A loop leucine, lying between a lysine-bearing strand and a run of acidic residues that leads into a helix, marks the site on the ubiquitin-like modifier HUB1 against which this nanobody is designed. All structures and effects on binding described here come from computation, and none from experiment.

Target sequence: MIEVIVSDRLGKKIVVKCLEEDTVEDFKKMVSLQMGGSSYKKLVLQKGNSVLKDHITLEDYEIHNGTHLELYYS

Starting nanobody: QVQLQESGGGLVQAGGSLRLSCTTSGFTSGILYISWFRQAPGEEREFVGRISSVSSRTRYADSVKGRFTISRDNAKNTFYLQMNSLKTEDTAVYYCAADTYSSSDPYWGQGTQVTVSS

Modelled complex:
């Protein structure tokens, strides 16, 4: 298990427990559940300047324990 | 009053099959993963397999790959471990564990004994 830090545009941070083997899509579902939201499909995640694509794993994006991601809504 | 209850353990001959159940109740936080572990006497708990609650993606320890399958029935709040081609070295107490987004530690069931005779 790793912990990934997700910050929204209002400066709110959440810590999301996940596995590096999860896809970005799986991770978005976890973020949505933790935030009480109804749909993960509106979430856009960025690592630095890169918008993360749903089918790629967290490991392939080099997302590890303590990595920070930025959350936007589409 | 979160609860995990394993069932379906018992005595089976080598080469046989057994299906374990893990029934969940009282989880107000979402479950992220359900994992199966086993522990033989005098040994540490060993990972068996895991299912992602959000994607249904599964992963297994090498020692059980191709023989064990994890599945779920959402209507019954139940996860299953189907164990095929059982070997005497599969003898252990089997536990299910739940990881939620709100807790730092997994929740554990009490375990169910599986004994594989030669």

Residues are numbered sequentially along each chain, not by an antibody scheme. In the starting model, binder Y33 in CDR1 lies against that leucine, target L19, while binder L32 touches target K17 and M30. CDR2 faces the acidic target residues E21 and D26 and the adjoining helix surface. CDR3 reaches target M1 and Q34 and makes backbone hydrogen bonds to target K17.

Round 1 mutates R to Y at position 57, in CDR2. Benchmarked against the starting design, the variant ranks far lower for predicted binding. Binder R57 forms a salt bridge with D26 on the target helix, whereas the tyrosine variant has no reliable pose. A neutral ring cannot replace that charge pair, which probably accounts for the loss.

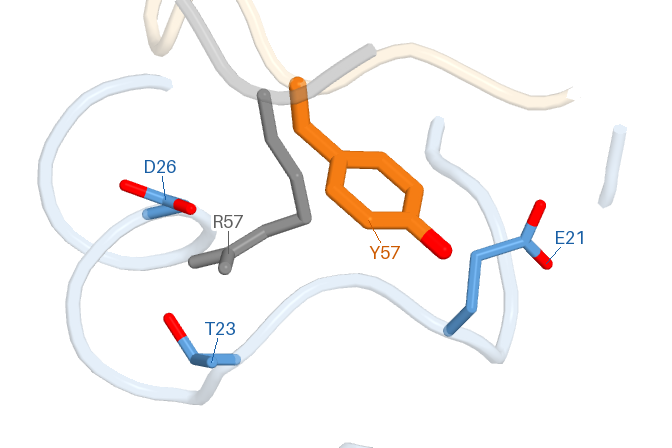
R to Y at position 57, with the old side chain in gray, the new one in orange and target E21, T23 and D26 in blue. Dashes in these pictures mark polar contacts in a single prediction; the text counts only contacts that most of the models share.

In round 2, introducing V to D at position 54, also in CDR2, sharply decreases predicted affinity. The valine rests against target K29 and M30, and with aspartate the complex cannot be modelled confidently. A carboxylate likely suits neither this nonpolar contact nor the nearby negative charge of target D26.

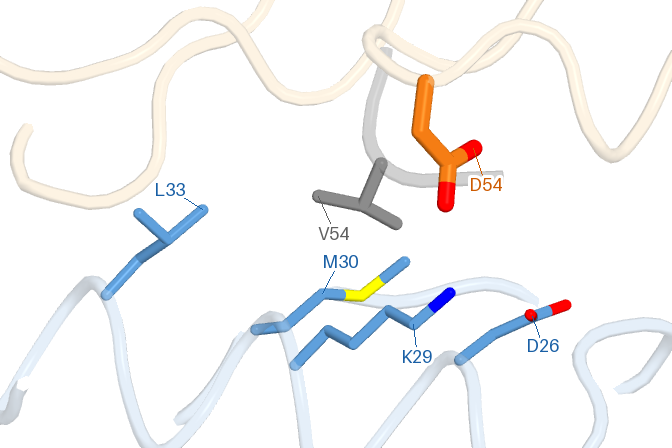
V to D at position 54, with the variant laid onto the earlier pose beside target D26, K29, M30 and L33.

Round 3 evaluates S to Y at position 52, and the computed verdict is strongly detrimental. This CDR2 serine only grazes target M30, and the variant yields no dependable placement. With little direct contact to lose, the likelier problem is that the ring needs more room than the interface offers.

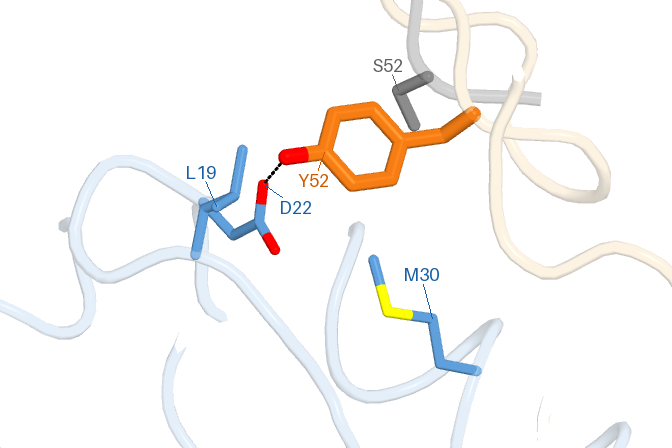
S to Y at position 52, with target L19, D22 and M30.

Round 4 mutates S to G at position 52. Against the running best, still the starting design, the variant ranks lower for predicted binding. The light contact with target M30 gives way to an uncertain pose. Glycine cannot crowd the site, but it may leave a gap or make CDR2 too flexible.

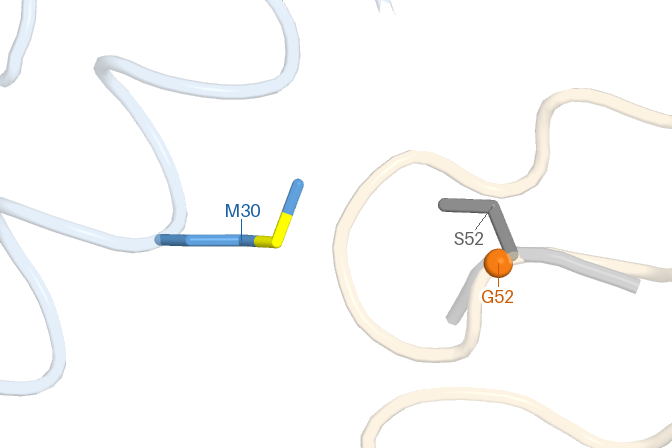
S to G at position 52, with target M30.

In round 5, introducing S to W at position 103, in CDR3, leaves predicted affinity about the same. The serine makes a backbone hydrogen bond to target K17, whereas the tryptophan lies across target E3, V15, V16 and K17. Binder D99 gains a salt bridge with that lysine, and binder T100 loses its backbone hydrogen bond to it. The gains and losses appear to cancel, and the mutation is not carried forward.

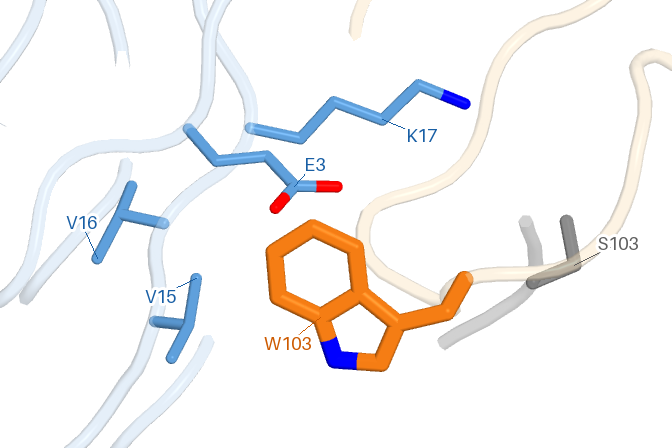
S to W at position 103, with target E3, V15, V16 and K17.

Round 6 evaluates R to Y at position 59, in CDR2, and the prediction is unfavorable. The arginine both lies against target E21 and forms a salt bridge with it, while the variant cannot be placed with confidence. Tyrosine offers packing surface but no positive charge, suggesting that charge matters beside this acidic loop.

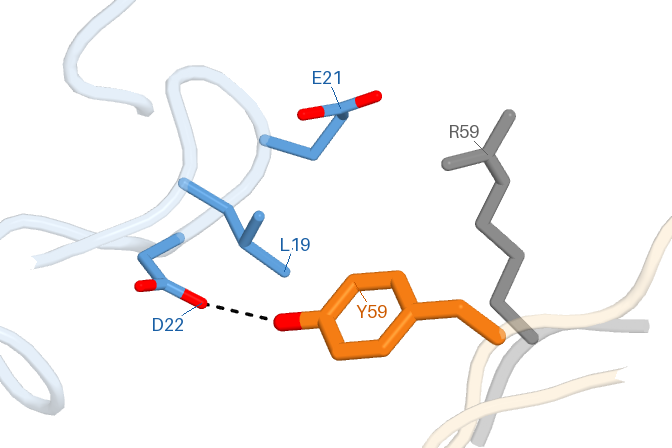
R to Y at position 59, with target L19, E21 and D22.

Round 7 mutates R to Y at position 50, in CDR2. Compared with the running best, the variant ranks far lower for predicted binding. The arginine rests on target L19, and no reliable complex emerges with tyrosine. Arginine may fit because its aliphatic stem can meet the leucine while its charged tip stays near target E21.

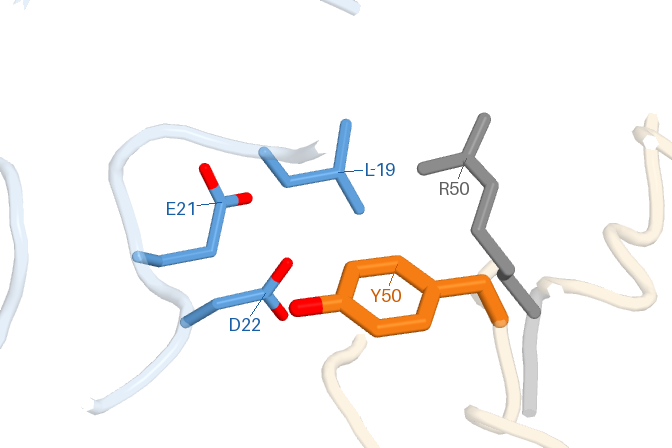
R to Y at position 50, with target L19, E21 and D22.

In round 8, introducing L to M at position 32, in CDR1, decreases predicted affinity. The leucine sits against target K17 and M30, but the pose of the methionine variant is uncertain. Both side chains are nonpolar and similar in size, so the contacts do not explain the drop.

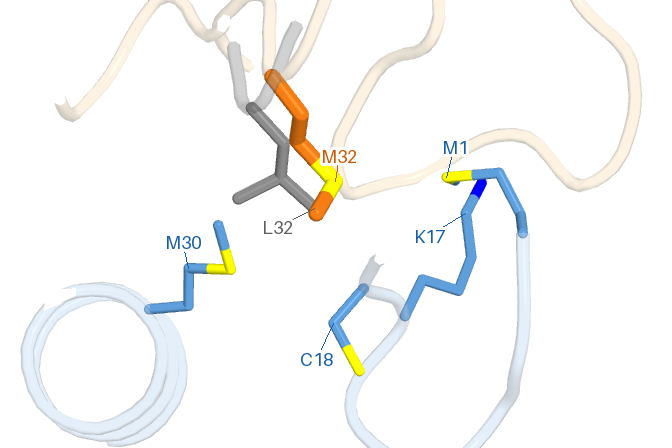
L to M at position 32, with target M1, K17, C18 and M30.

Round 9 evaluates L to G at position 32, and the computed effect is detrimental. Glycine removes the side chain that meets target K17 and M30, and the variant has no well-defined placement. The cost plausibly comes from giving up that packing without any interaction in exchange.

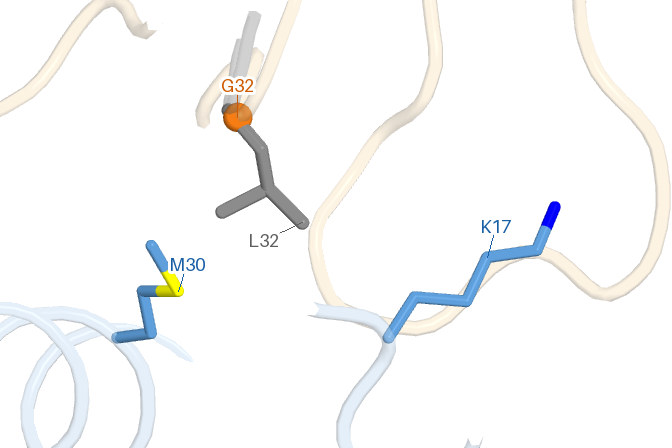
L to G at position 32, with target K17 and M30.

Round 10 mutates S to R at position 104, in CDR3. Benchmarked against the running best, the variant ranks higher for predicted binding and takes its place. Serine and arginine alike only brush target K17, and binder L32 loses its contact with target M30, so direct contacts do not account for the gain. Longer-range attraction to the acidic residues of the site is one possibility.

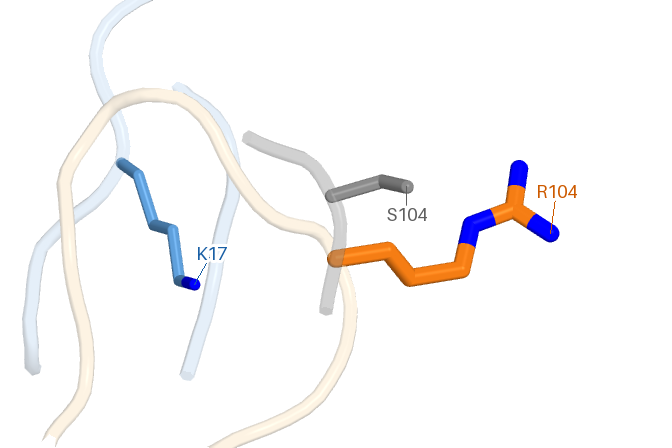
S to R at position 104, with target K17.

In round 11, introducing S to T at position 52 increases predicted affinity, and the mutation joins R104 in the running best. Where serine grazes only target M30, threonine lightly touches target D22, D26 and M30. Binder L32 regains its contact with M30, while binder V54 now packs against target D26 and binder S55 hydrogen-bonds to it. A small, branched side chain may settle CDR2 against the helix without the bulk of tyrosine or the looseness of glycine.

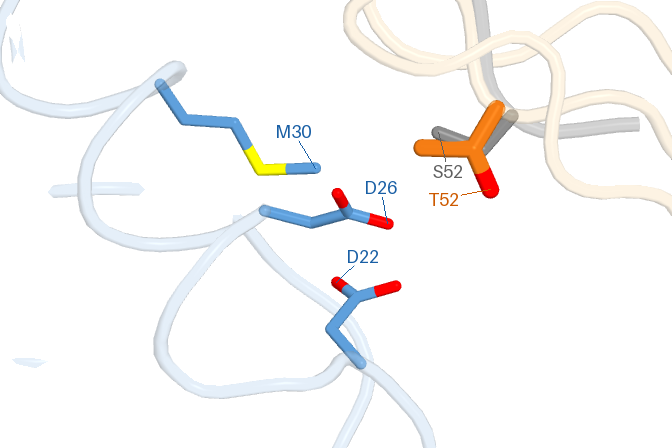
S to T at position 52, with target D22, D26 and M30.

Round 12 evaluates R to E at position 50, and the computed verdict is strongly detrimental. In the running best, binder R50 forms a salt bridge with target E21 as well as resting on target L19. Glutamate scarcely reaches the leucine, and the salt bridge from binder R59 to E21 disappears too. Placing an acid near E21 probably disrupts the whole cluster of charges.

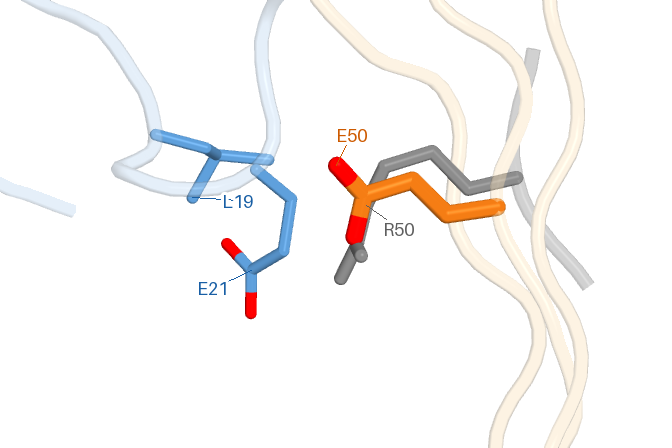
R to E at position 50, with target L19 and E21.

Round 13 mutates R to E at position 104. Set against the running best, the variant ranks far lower for predicted binding. The arginine makes only marginal contact with target K17, yet glutamate leaves no trustworthy pose. That lysine alone would be expected to welcome an acid, so the order of arginine over serine and glutamate may instead reflect the broader negative character of the site.

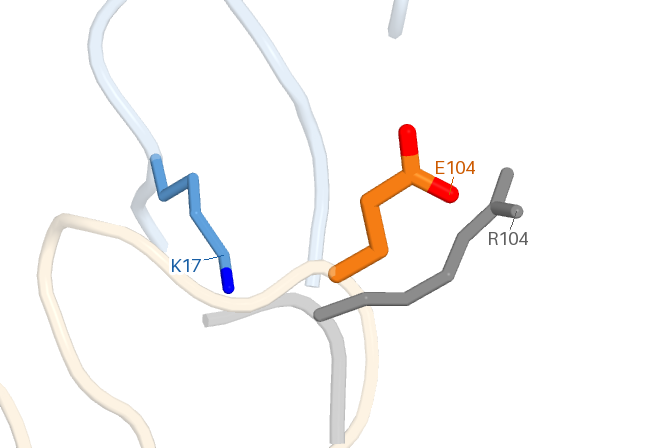
R to E at position 104, with target K17.

In round 14, introducing L to Q at position 32 increases predicted affinity, and the mutation is carried forward with T52 and R104. Glutamine keeps the packing against target K17 and adds a hydrogen bond to its backbone. It gives up the contact with target M30, which binder Y101 now takes up. The amide seems to satisfy an available backbone group on the target strand, which neither a methionine side chain nor glycine can do in the same way.

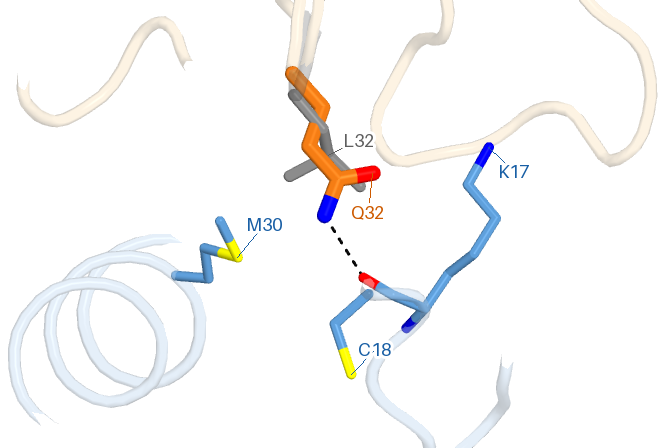
L to Q at position 32, with target K17, C18 and M30.

Round 15 evaluates Y to F at position 33, in CDR1, and the prediction is strongly unfavorable. The tyrosine nestles among target M1, C18, L19, D22 and M30, hydrogen-bonding to D22 and to the backbone of L19. With phenylalanine the nanobody adopts a different pose, in which the ring meets target I56, D60 and Y61. Only the hydroxyl is removed, so its hydrogen bonds probably anchor the original arrangement.

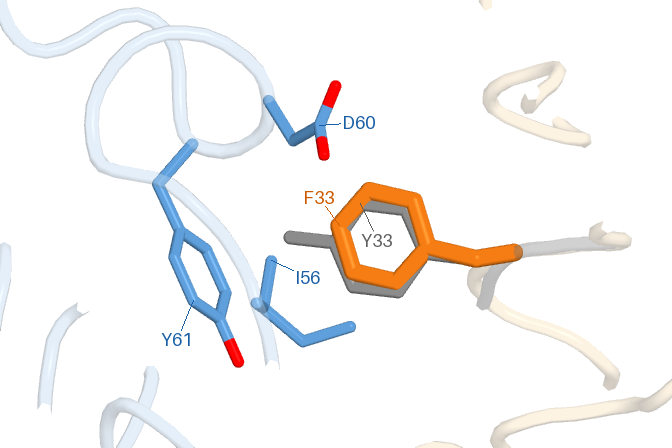
Y to F at position 33, with the old binder laid onto the new pose beside target I56, D60 and Y61.

Round 16 mutates R to M at position 50. Relative to the running best, the variant ranks far lower for predicted binding. Methionine could in principle cover target L19 as arginine does, but it cannot form the salt bridge with target E21, and its pose is unresolved. Together with the tyrosine and glutamate results, this points to a need for positive charge here.

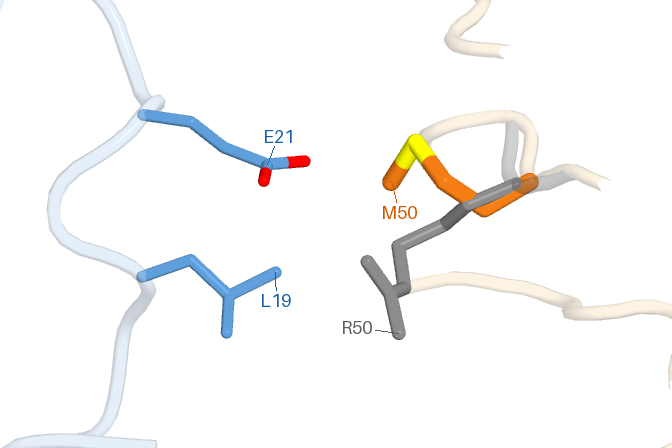
R to M at position 50, with the variant laid onto the earlier pose beside target L19 and E21.

In round 17, introducing Y to L at position 33 greatly decreases predicted affinity. Leucine lacks both the ring that fits among target M1, C18 and M30 and the hydroxyl that can bond to target D22 and the L19 backbone, and no convincing complex results. As with phenylalanine, nonpolar bulk alone appears insufficient.

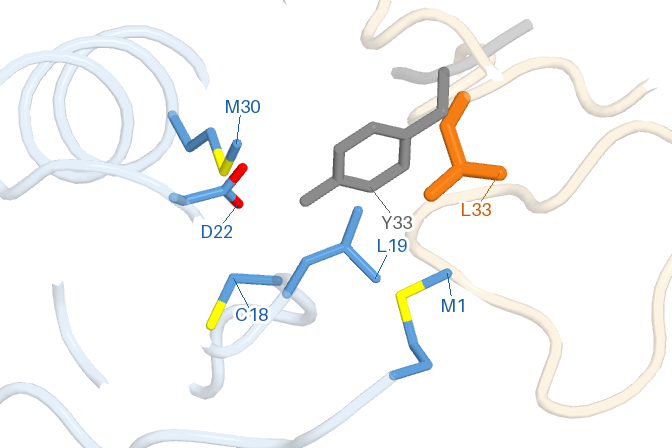
Y to L at position 33, with target M1, C18, L19, D22 and M30.

The best design overall is the one from round 14, combining L to Q at position 32, S to T at position 52 and S to R at position 104. It ranks far above the starting nanobody for predicted binding, and its interface is modelled with confidence.

Final nanobody: QVQLQESGGGLVQAGGSLRLSCTTSGFTSGIQYISWFRQAPGEEREFVGRITSVSSRTRYADSVKGRFTISRDNAKNTFYLQMNSLKTEDTAVYYCAADTYSSRDPYWGQGTQVTVSS

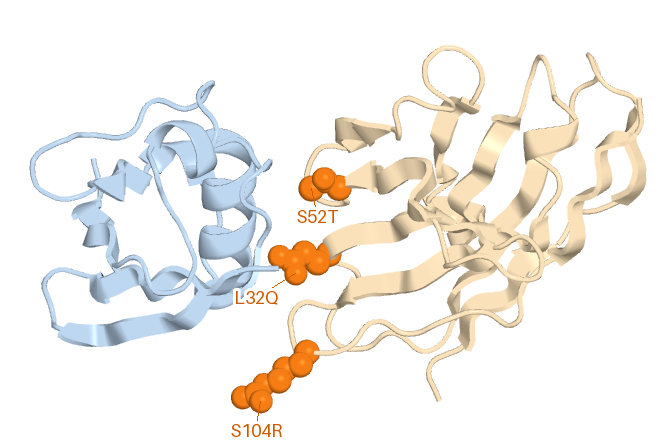
The final complex, with the target in pale blue, the binder in pale orange and the side chains that differ from the start as orange spheres.

Against HUB1, the predictions favor a binder built around tyrosine at position 33, which combines ring packing with hydrogen bonds to target D22 and the L19 backbone. They favor arginines at binder positions 50 and 59 facing target E21, and at 57 facing target D26. Arginine is also preferred at 104, although it makes little direct contact. Binder position 32 does best with glutamine, which reaches the backbone of target K17, while a compact threonine at 52 and a nonpolar valine at 54 suit the target helix. CDR3 completes the interface with backbone hydrogen bonds to target K17 and with binder Y101 against target M30 and L33; added bulk at 103 brings no net predicted gain. The changes to avoid are acids at binder positions 50, 54 and 104, neutral replacements for the CDR2 arginines, a large ring at 52, glycine at 32 or 52, methionine at 32, and loss of the hydroxyl at 33.